Design review: a two-helix minibinder against a WXG100 family type VII secretion target

The target is a bacterial protein of the WXG100 family, small helical proteins exported by type VII secretion. The site is mostly helical and largely greasy, lined with leucine, isoleucine and valine. Tyr77 and Trp47 add aromatic surface, the latter in a loop beside Ala46. Charged residues sit among them: Arg54, Glu58, Glu62, Arg83 and Arg87.

The binder has 88 residues. Helix 1 and helix 2 both face the target, joined by a short loop near Phe46. All structures and binding effects here are computed with a structure prediction model, not measured.

Target sequence: MFSGIFKLVFALLEGVVQQIMSQVRVIEDGVTSPLRAIVGQVVSGAWRGDGANRFVDEMSSEVIPLLINIMNINQGYASAIGRSAERMRQAERQATQAAQTLVDVFGQIY
Starting binder sequence: MKKFKKLKKLNKKVKRGLTKALIDIAKSKVNNRFLKAKFAEVAEGFDSEDDKEIKKKVNAQKKVYERIIRILEDFSEQFEKDLEDKKD

Predicted structure:
């Protein structure tokens, strides 16, 4: 009885988790990794001067750490949603077991 | 002189690609889907974290993306200017 509705909710939550994790991978592969490569090019001398020095400093000390933090936060959200889905699955199992116990008791009396 | 011209071409290509990637991320439905999914909307009653707190954290994340885009655009302009000044 409850399993159909809970199964749909669990599938939705799992889908959201997978989308968040896919998005984290896109940020790493599409932004963070290429930005590190650009910084490496500047460090090896492709761009020199005070502007280049500030670029390396800003990317290394602020921008790249911010991107890493965003990825970590999104991973944390995906983990929190997964924990909530597991708690709901456990509650559904307990409710199903309790309902079966009542059916068994009523069957014995009536 | 050849070295600087080749590097300017590479930088323009990298600048364009990086700017597009960050703009796509900042405008991405990824952040909007995360906002609409709001952790509490789907798992309401099981995770009682404050919905306003979650929304505030997601909005702060969006502002960080917007700041990163502006920073990268400013450095791209400085890079182009530095290349032109040295190759004149």
């Amino acid at each position: 009885m409850f399993s159909g509705i809970f199964k749909l909710v669990f599938a939705l939550l799992e889908g959201v988790v997978q989308q968040i994790m896919s998005q984290v991978r896109v940020i790493e592969d599409g932004v963070t990794s290429p930005l590190r490569a650009i910084v490496g090019q500047v460090v090896s001398g492709a761009w020199r001067g005070d502007g280049a020095n500030r670029f390396v400093d800003e990317m290394s000390s602020e921008v790249i750490p911010l991107l890493i933090n965003i990825m970590n936060i999104n991973q944390g959200y995906a983990s929190a949603i997964g924990r909530s889905a597991e708690r709901m699955r456990q509650a559904e199992r307990q409710a199903t077991q309790a309902a079966q116990t009542l059916v068994d008791v009523f069957g014995q009396i009536y | 002189m050849k070295k600087f011209k080749k590097l300017k071409k590479l930088n323009k290509k990298v600048k364009r690609g990086l700017t597009k990637a960050l703009i796509d991320i900042a405008k991405s439905k990824v952040n909007n889907r995360f906002l609409k999914a709001k952790f509490a909307e789907v798992a309401e009653g099981f995770d009682s974290e404050d919905d306003k707190e979650i929304k505030k954290k997601v909005n702060a994340q969006k502002k960080v993306y917007e700041r990163i885009i502006r920073i990268l655009e400013d450095f791209s302009e400085q890079f182009e200017k530095d290349l032109e000044d040295k190759k004149d």

1. The first mutant combines three binder edits: Ala37 to Val, Phe39 to Leu and Phe75 to Pro. On helix 1, Ala37 has no steady target contact and Phe39 rests on the target's Ile81. On helix 2, Phe75 covers the target's Arg54, Phe55, Glu58 and Met59. What the trio produces, where the target is concerned, is weaker predicted binding. The model no longer places the binder confidently, so no new contacts can be read. Proline disrupts helices, a plausible contributor, but the edits are not separated. The starting design remains the best design so far.

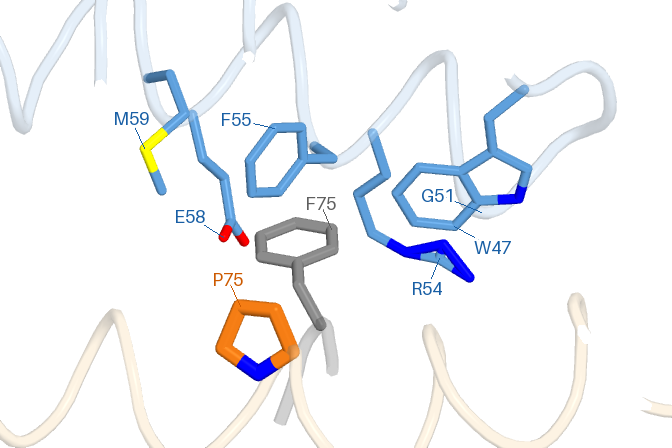
Phe75 to Pro, old side chain gray and new one orange, with the target's Arg54, Phe55, Glu58 and Met59 in blue. Dashes in these pictures mark polar contacts in a single prediction; the text follows the consensus of the predictions, so the two can differ.

2. This mutant carries Lys57 to Tyr and Arg67 to Tyr, both on helix 2. Lys57 only grazes the target's Tyr77, while Arg67 forms a salt bridge with the target's Glu62. The call on predicted binding: about the same. Tyr57 now lies against the target's Ile73, Gly76 and Tyr77. Tyr67 keeps a hydrogen bond to Glu62 and touches Leu66, and the binder's Tyr65 reaches the target's Ile27. Perhaps the added aromatic contact offsets the lost charge pair. Neither edit is carried forward.

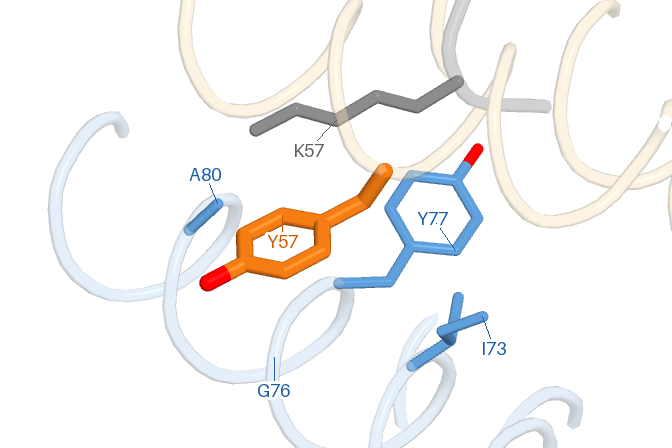
Lys57 to Tyr, with the old binder laid onto the new pose, beside the target's Ile73, Gly76 and Tyr77.

3. Lys2 to Met is a lone edit near the start of helix 1, where Lys2 has no steady target contact. Its predicted binding is weakened relative to the best design so far. The model loses confidence in the docked arrangement, and the contacts offer no explanation. Lys2 stays.

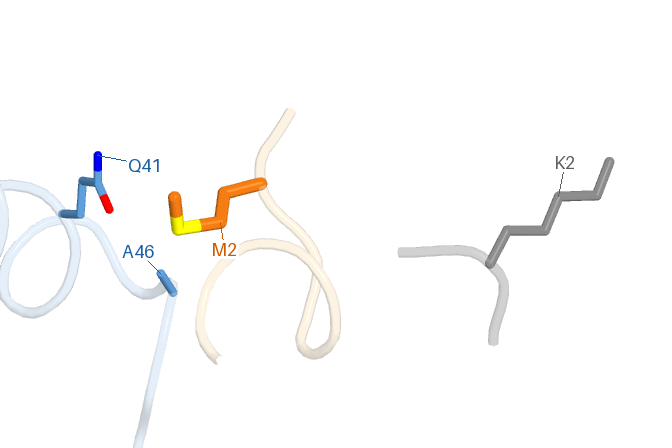
Lys2 to Met, laid onto the earlier design's pose, near the target's Gln41 and Ala46.

4. Here Leu18 to His on helix 1 joins Phe75 to Leu on helix 2. Leu18 lightly touches the target's Leu35 and Ile38; Phe75 covers Arg54, Phe55, Glu58 and Met59. The pair may render the binder far less potent at binding the target, by the model's prediction. No dependable placement emerges. One edit puts a polar ring near greasy residues and the other removes an aromatic one, so either could contribute. The starting design still stands.

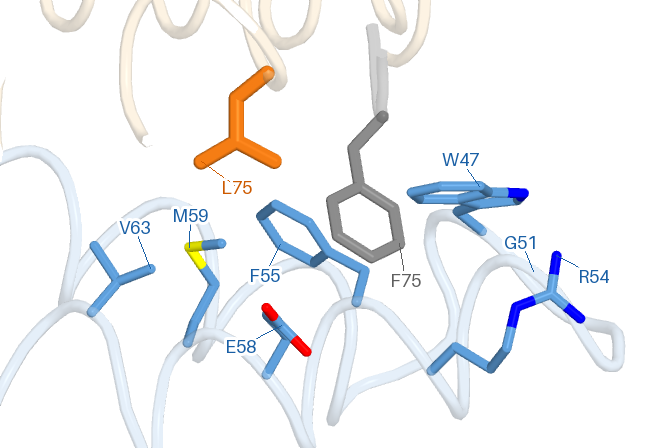
Phe75 to Leu, laid onto the earlier design's pose, with the target's Arg54, Phe55, Glu58 and Met59.

5. Gly45 to Leu is a single edit at the end of helix 1, where glycine makes no steady contact. The mutant's predicted grip on the target is far tighter than before. Leu45 now sits against the target's Val9. Nearby, the binder's Phe46 reaches Leu13, and farther along Ser28 gains a backbone hydrogen bond to Gln23 and touches Ile27. Glycine offers no side chain, so the likely gain is greasy surface meeting greasy surface. This mutant becomes the best design so far.

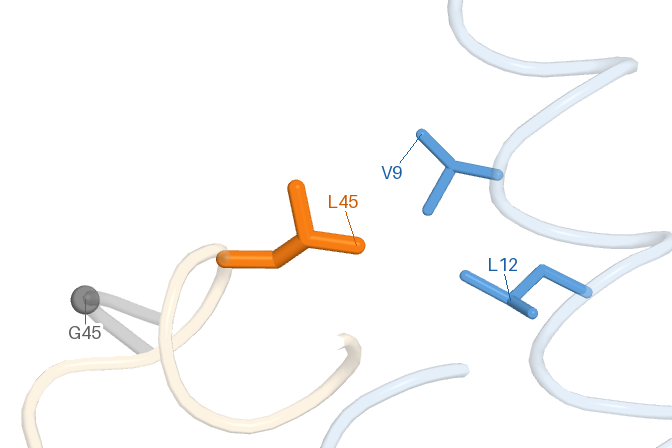
Gly45 to Leu, with the old binder laid onto the new pose, beside the target's Val9 and Leu12.

6. Two helix 2 edits follow: Ile54 to Thr and Phe79 to Leu. Ile54 rests on the target's Tyr77, and Phe79 on its Trp47. What they produce, where the target is concerned, is weaker predicted binding. Both replacements still touch the same partners, and the binder's Arg67 even gains contact with Leu66. The loss may reflect a more polar side chain at 54 and a missing ring at 79, but the pair cannot be split. The Leu45 design remains best.

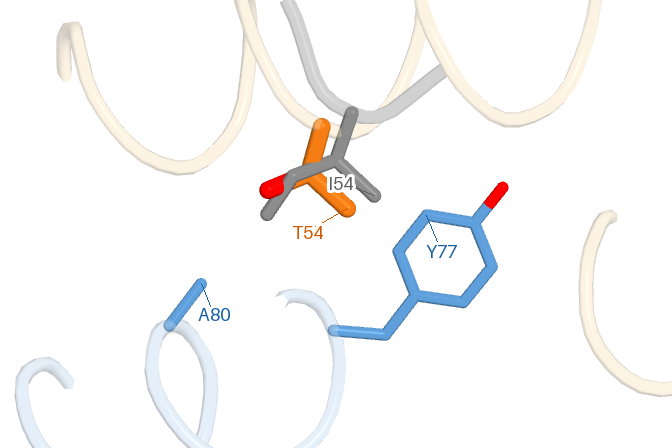
Ile54 to Thr, with the target's Tyr77 and Ala80.

7. This mutant pairs Leu35 to Ala on helix 1 with Arg67 to Lys on helix 2. The binder's Leu35 spans the target's Gln19, Ile20 and Gln23; Arg67 is salt-bridged to Glu62. The call on predicted binding: worse. Ala35 keeps only Ile20, whereas Lys67 keeps the salt bridge. Asn31 gains Gln23 and Phe46 swaps Ser84 for Val9, but Ser28 loses its backbone hydrogen bond to Gln23. The smaller side chain at 35 is a reasonable suspect, though not an isolated one. Neither edit is kept.

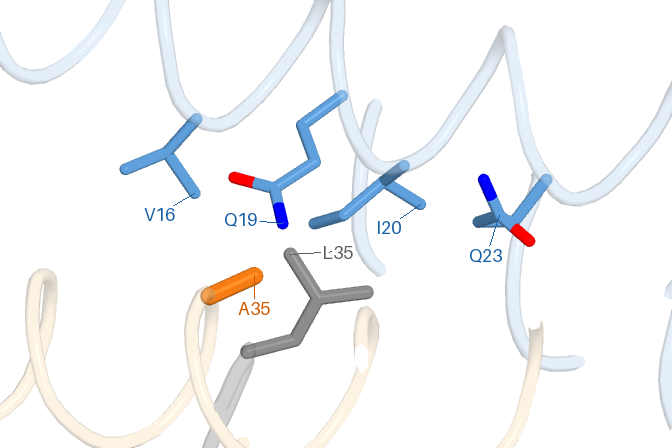
Leu35 to Ala on the binder, with the target's Gln19, Ile20 and Gln23.

8. Asp24 to Glu stands alone on helix 1, where Asp24 rests against the target's Gly30. Predicted binding is weakened relative to the best design so far. Glu24 turns up beside Val26 instead. Ser28 trades its backbone hydrogen bond to Gln23 for a side-chain one, and Tyr65 loses its own bond to Gln23, while Gln61 touches Ile70 and Arg67 touches Leu66. The longer acid probably places its charge less comfortably, next to a greasy valine. Asp24 stays.

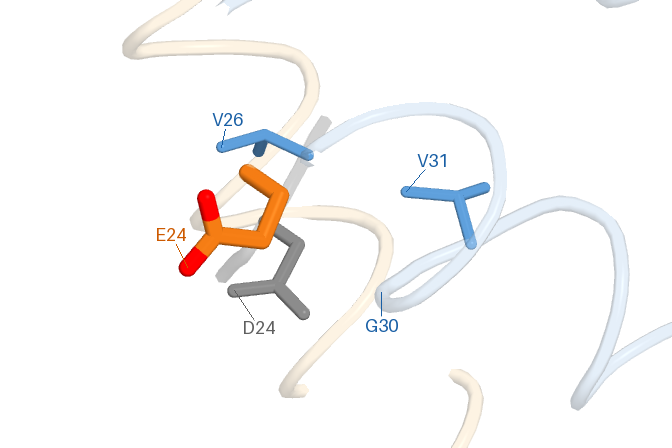
Asp24 to Glu, with the target's Val26, Gly30 and Val31.

9. Three helix 2 edits come together: Val64 to Arg, Ile71 to Leu and Leu72 to Ala. Val64 rests on the target's Leu66 and Ile70, Ile71 on Val63, and Leu72 on Leu35 and Met59. The combination may render the binder far less potent at binding the target, as modelled. Its placement becomes uncertain. A charge at 64 facing greasy residues and a shortened side chain at 72 are both plausible causes. All three are dropped.

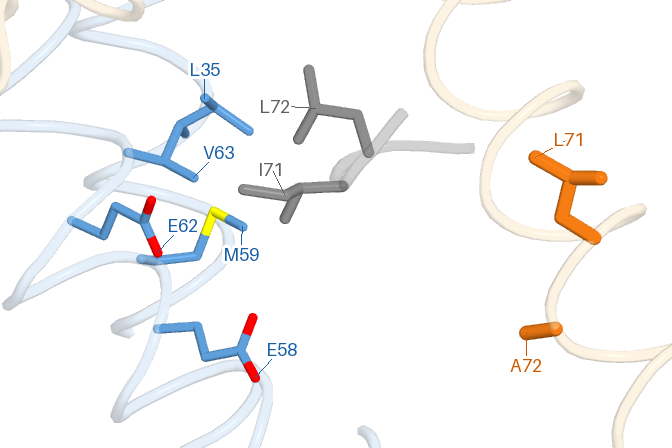
Ile71 to Leu and Leu72 to Ala, laid onto the earlier design's pose, with the target's Leu35, Met59 and Val63.

10. Leu10 to Ser and Ser28 to Gln on helix 1 join Val64 to Ser on helix 2. Leu10 touches the target's Ala46; Ser28 has its backbone hydrogen bond to Gln23 and contact with Ile27; Val64 covers Leu66 and Ile70. The mutant's predicted grip on the target is far looser than before. Ser10 scarcely reaches Gln41 and Ala46, Gln28 touches Gln23 and Ile27 without a hydrogen bond, and Ser64 keeps only Ile70. Elsewhere, Arg67 gains Leu66 and Ile71 gains Glu62, but Asp24 loses Gly30 and Tyr65 its bond to Gln23. Reduced greasy contact probably matters, with no single edit identified. The Leu45 design stays best.

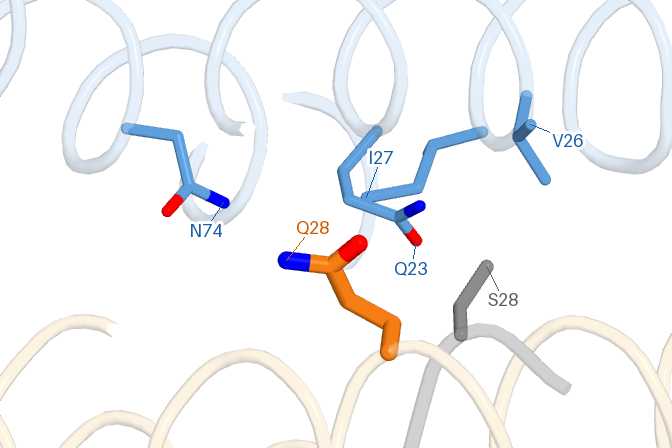
Ser28 to Gln, with the target's Gln23, Ile27 and Asn74.

11. The next mutant has Asn32 to Gln on helix 1, plus Val64 to Ser and Phe75 to His on helix 2. Asn32 barely meets the target's Gln23; Val64 covers Leu66 and Ile70; Phe75 covers Arg54, Phe55, Glu58 and Met59. What these edits produce, where the target is concerned, is tighter predicted binding. Gln32 hydrogen-bonds to Gln23 and Asn74, Ser64 still touches Ile70, and His75 keeps Arg54 and Phe55 while hydrogen-bonding to Glu58. Ser28 adds a hydrogen bond to Gln23 but leaves Ile27; Arg67 gains Leu66 and Ile68 gains Val63. The new polar pairings may explain the gain, which belongs to the trio. All three are carried forward.

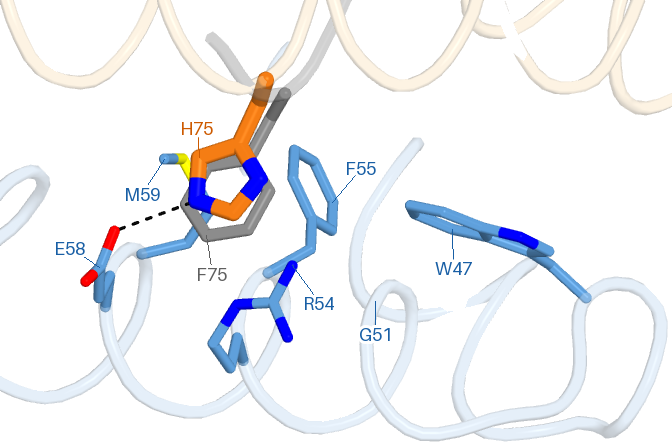
Phe75 to His, with the target's Arg54, Phe55, Glu58 and Met59.

12. Val14 to Thr and Ser28 to Gln on helix 1 accompany Gln78 to Glu on helix 2. Val14 rests on the target's Ile38, Ser28 hydrogen-bonds to Gln23 through backbone and side chain, and Gln78 just brushes Arg54. The call on predicted binding: far worse. Thr14 keeps Ile38, Gln28 touches Gln23 and Ile27 but loses both hydrogen bonds, and Glu78 only grazes Gly51. Asp24 also leaves Gly30. The lost polar pairing at 28 is a likely factor, not a proven one. The previous best stands.

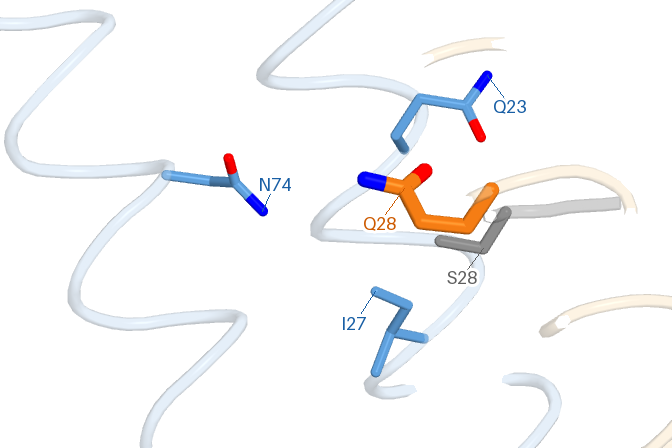
Ser28 to Gln, with the target's Gln23, Ile27 and Asn74.

13. Three helix 1 edits arrive together: Ala21 to Glu, Leu35 to Val and Leu45 back to Gly. Ala21 touches the target's Leu35; the binder's Leu35 spans Gln19, Ile20 and Gln23; Leu45 now only skims Val9. Predicted binding is weakened greatly relative to the best design so far. The whole pose shifts. Glu21 scarcely meets Val26 and Val31, while Val35 and Gly45 have no steady partner. Leu18 loses Phe55, Asp24 loses Gly30, and Ser28 loses its backbone hydrogen bond. A charge among greasy residues and less greasy surface both fit this result. None is kept.

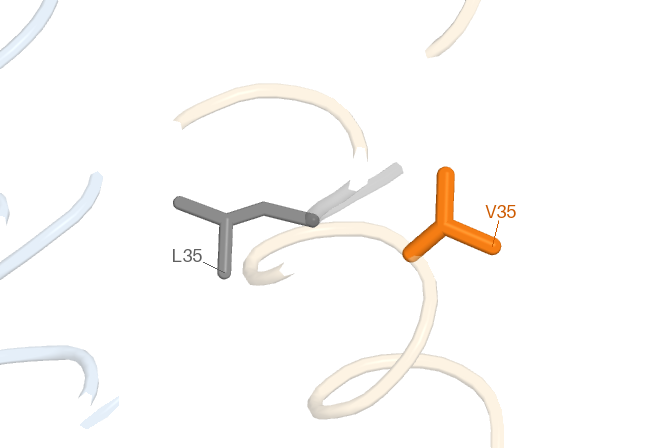
Leu35 to Val, with the old binder laid onto the new pose; no target residue is close enough to be drawn.

14. On helix 2, Ile71 to Met is joined by Phe79 to Arg. Ile71 touches the target's Glu62 and Val63, and Phe79 lies on Trp47. The two may render the binder far less potent at binding the target, the model predicts. It finds no reliable placement. Replacing an aromatic ring with a charge beside Trp47 is one possible cause. Ile71 and Phe79 remain.

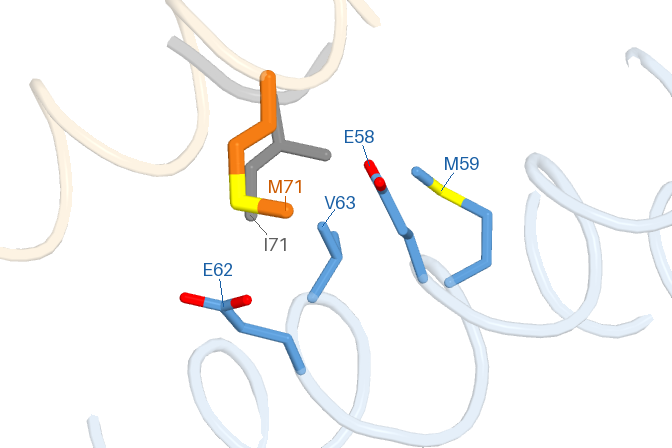
Ile71 to Met, with the target's Glu58, Met59, Glu62 and Val63.

15. Ser48 to Leu, Ile71 to Asp and Leu72 to Lys all fall on helix 2. Ser48 has no steady contact, Ile71 touches the target's Glu62 and Val63, and Leu72 rests on Leu35 and Met59. The mutant's predicted grip on the target is far looser than before. Again no trustworthy pose appears. Asp71 would bring a negative charge near Glu62, and Lys72 a positive one near greasy residues, so both are suspects. The best design so far is unchanged.

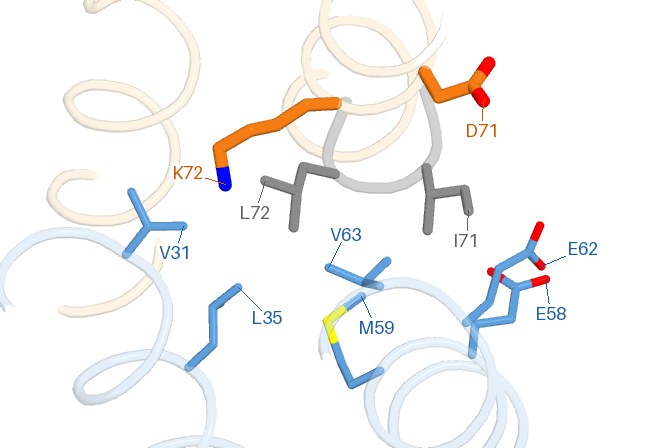
Leu72 to Lys and Ile71 to Asp, laid onto the earlier design's pose, with the target's Leu35, Met59, Glu62 and Val63.

16. Lys36 to Arg on helix 1 is paired with His75 to Lys on helix 2. Lys36 has no steady contact; His75 touches the target's Arg54 and Phe55 and hydrogen-bonds to Glu58. What the pair produces, where the target is concerned, is far weaker predicted binding. The docked position is no longer well defined. Lys75 gives up the ring and adds positive charge near Arg54, a plausible reason given how little Lys36 touches. His75 stays.

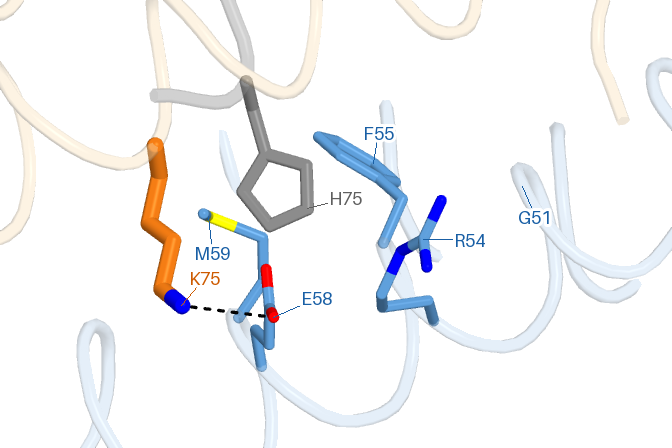
His75 to Lys, with the target's Arg54, Phe55 and Glu58.

17. Ala21 to Leu is made alone on helix 1, where Ala21 touches the target's Leu35. The call on predicted binding: far worse. Leu21 actually touches more, meeting Val31 as well as Leu35, and Lys38 gains Leu12. But Ser28 loses its side-chain hydrogen bond to Gln23, the binder's Leu35 loses Gln19, and Gln61 loses its bond to the backbone of Ile70. The bulkier side chain probably costs more elsewhere than it gains locally. Ala21 stays.

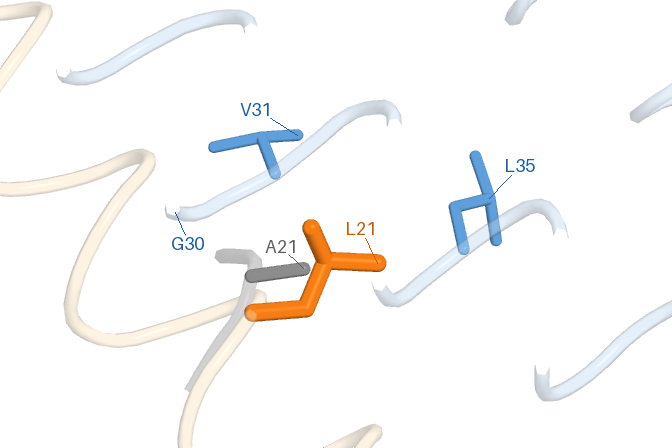
Ala21 to Leu, with the target's Gly30, Val31 and Leu35.

18. Leu7 to Lys on helix 1 comes with Ser64 to Gly on helix 2. Leu7 touches the target's Ala46 and Ser64 touches Ile70. Predicted binding is about unchanged relative to the best design so far. Lys7 has no steady partner, and Gly64 only grazes Leu66 and Ile70. Both old contacts were small, which may be why their loss costs little. Neither edit is carried forward.

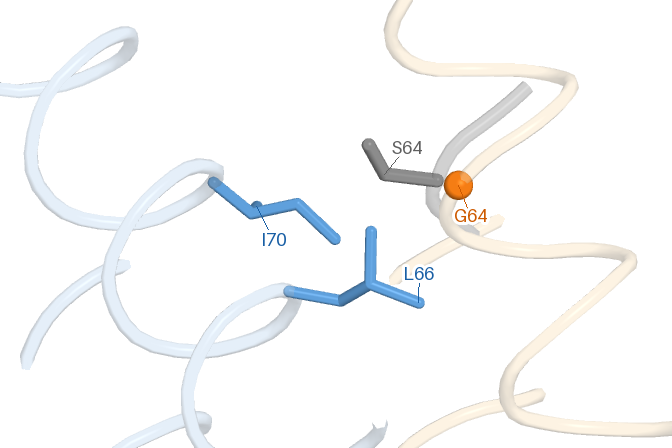
Ser64 to Gly, with the target's Leu66 and Ile70.

19. Phe39 to Ile on helix 1 is joined by Val58 to Phe on helix 2. Phe39 rests on the target's Ile81 and Val58 on Tyr77. The pair may render the binder more potent at binding the target, by prediction. Ile39 now meets Ile20 and Tyr77, while Phe58 lies on Tyr77 and its backbone hydrogen-bonds there. Asp50 touches Ala80 and forms a salt bridge with Arg83, and Gln61 hydrogen-bonds to Tyr77; Asp24 leaves Gly30. Richer contact around Tyr77 is the likely reason, shared between the edits. Both are kept.

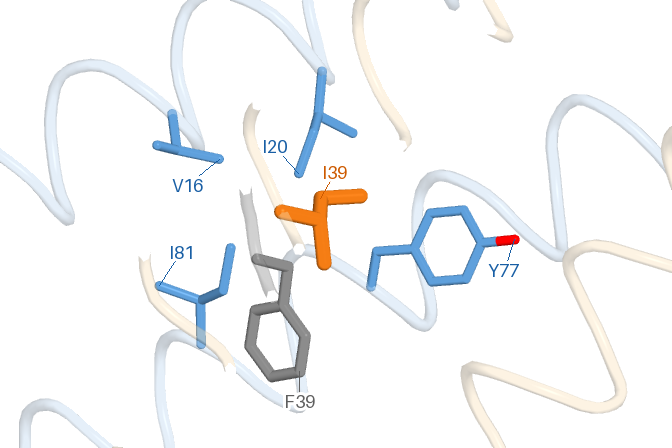
Phe39 to Ile, with the target's Val16, Ile20, Tyr77 and Ile81.

This last mutant is the overall best, and its binding is predicted to be far better than the starting design's. It carries Asn32 to Gln, Phe39 to Ile, Gly45 to Leu, Val58 to Phe, Val64 to Ser and Phe75 to His.

Final binder sequence: MKKFKKLKKLNKKVKRGLTKALIDIAKSKVNQRFLKAKIAEVAELFDSEDDKEIKKKFNAQKKSYERIIRILEDHSEQFEKDLEDKKD

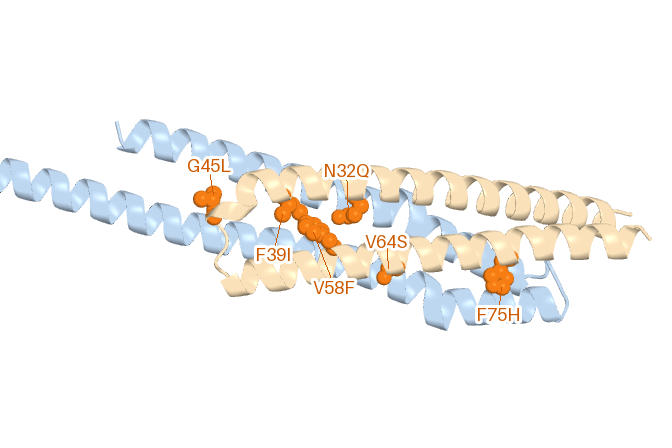
The whole final complex, target pale blue and binder pale orange, with the side chains that differ from the start as orange spheres.

What this target wants from a binder, as far as the predictions favor anything, is a greasy two-helix face with a few well-placed polar partners. The clearest lesson is at 45: leucine far outperforms glycine there when changed alone. Position 21 favors small alanine, since leucine alone is far worse and glutamate appears in another far worse mutant. Asp24 is favored over glutamate, and Lys2 over methionine, though contacts do not explain the latter.

The remaining lessons come from combined edits and are softer. Leucine at 35 and 72, isoleucine at 71 and phenylalanine at 79 look worth keeping, because every mutant that changes them is predicted to be worse. At 75, a ring that can also hydrogen-bond suits the mixed patch of Arg54, Phe55 and Glu58; proline, leucine and lysine all appear in weaker mutants. Around the target's Tyr77, isoleucine at 39 and phenylalanine at 58 are favored as a pair. Ser28 and Gln32 make useful polar contacts with Gln23, and both mutants with glutamine at 28 fare far worse.

Some positions are forgiving. Serine or glycine can sit at 64, but arginine appears only in a far worse mutant. Leu7 seems dispensable, and Arg67 may be replaceable by tyrosine when Lys57 also becomes tyrosine. Avoid placing charge against the greasy strip, adding bulk at 21, or trimming the large side chains that cover the target's Ile20, Met59 and Trp47.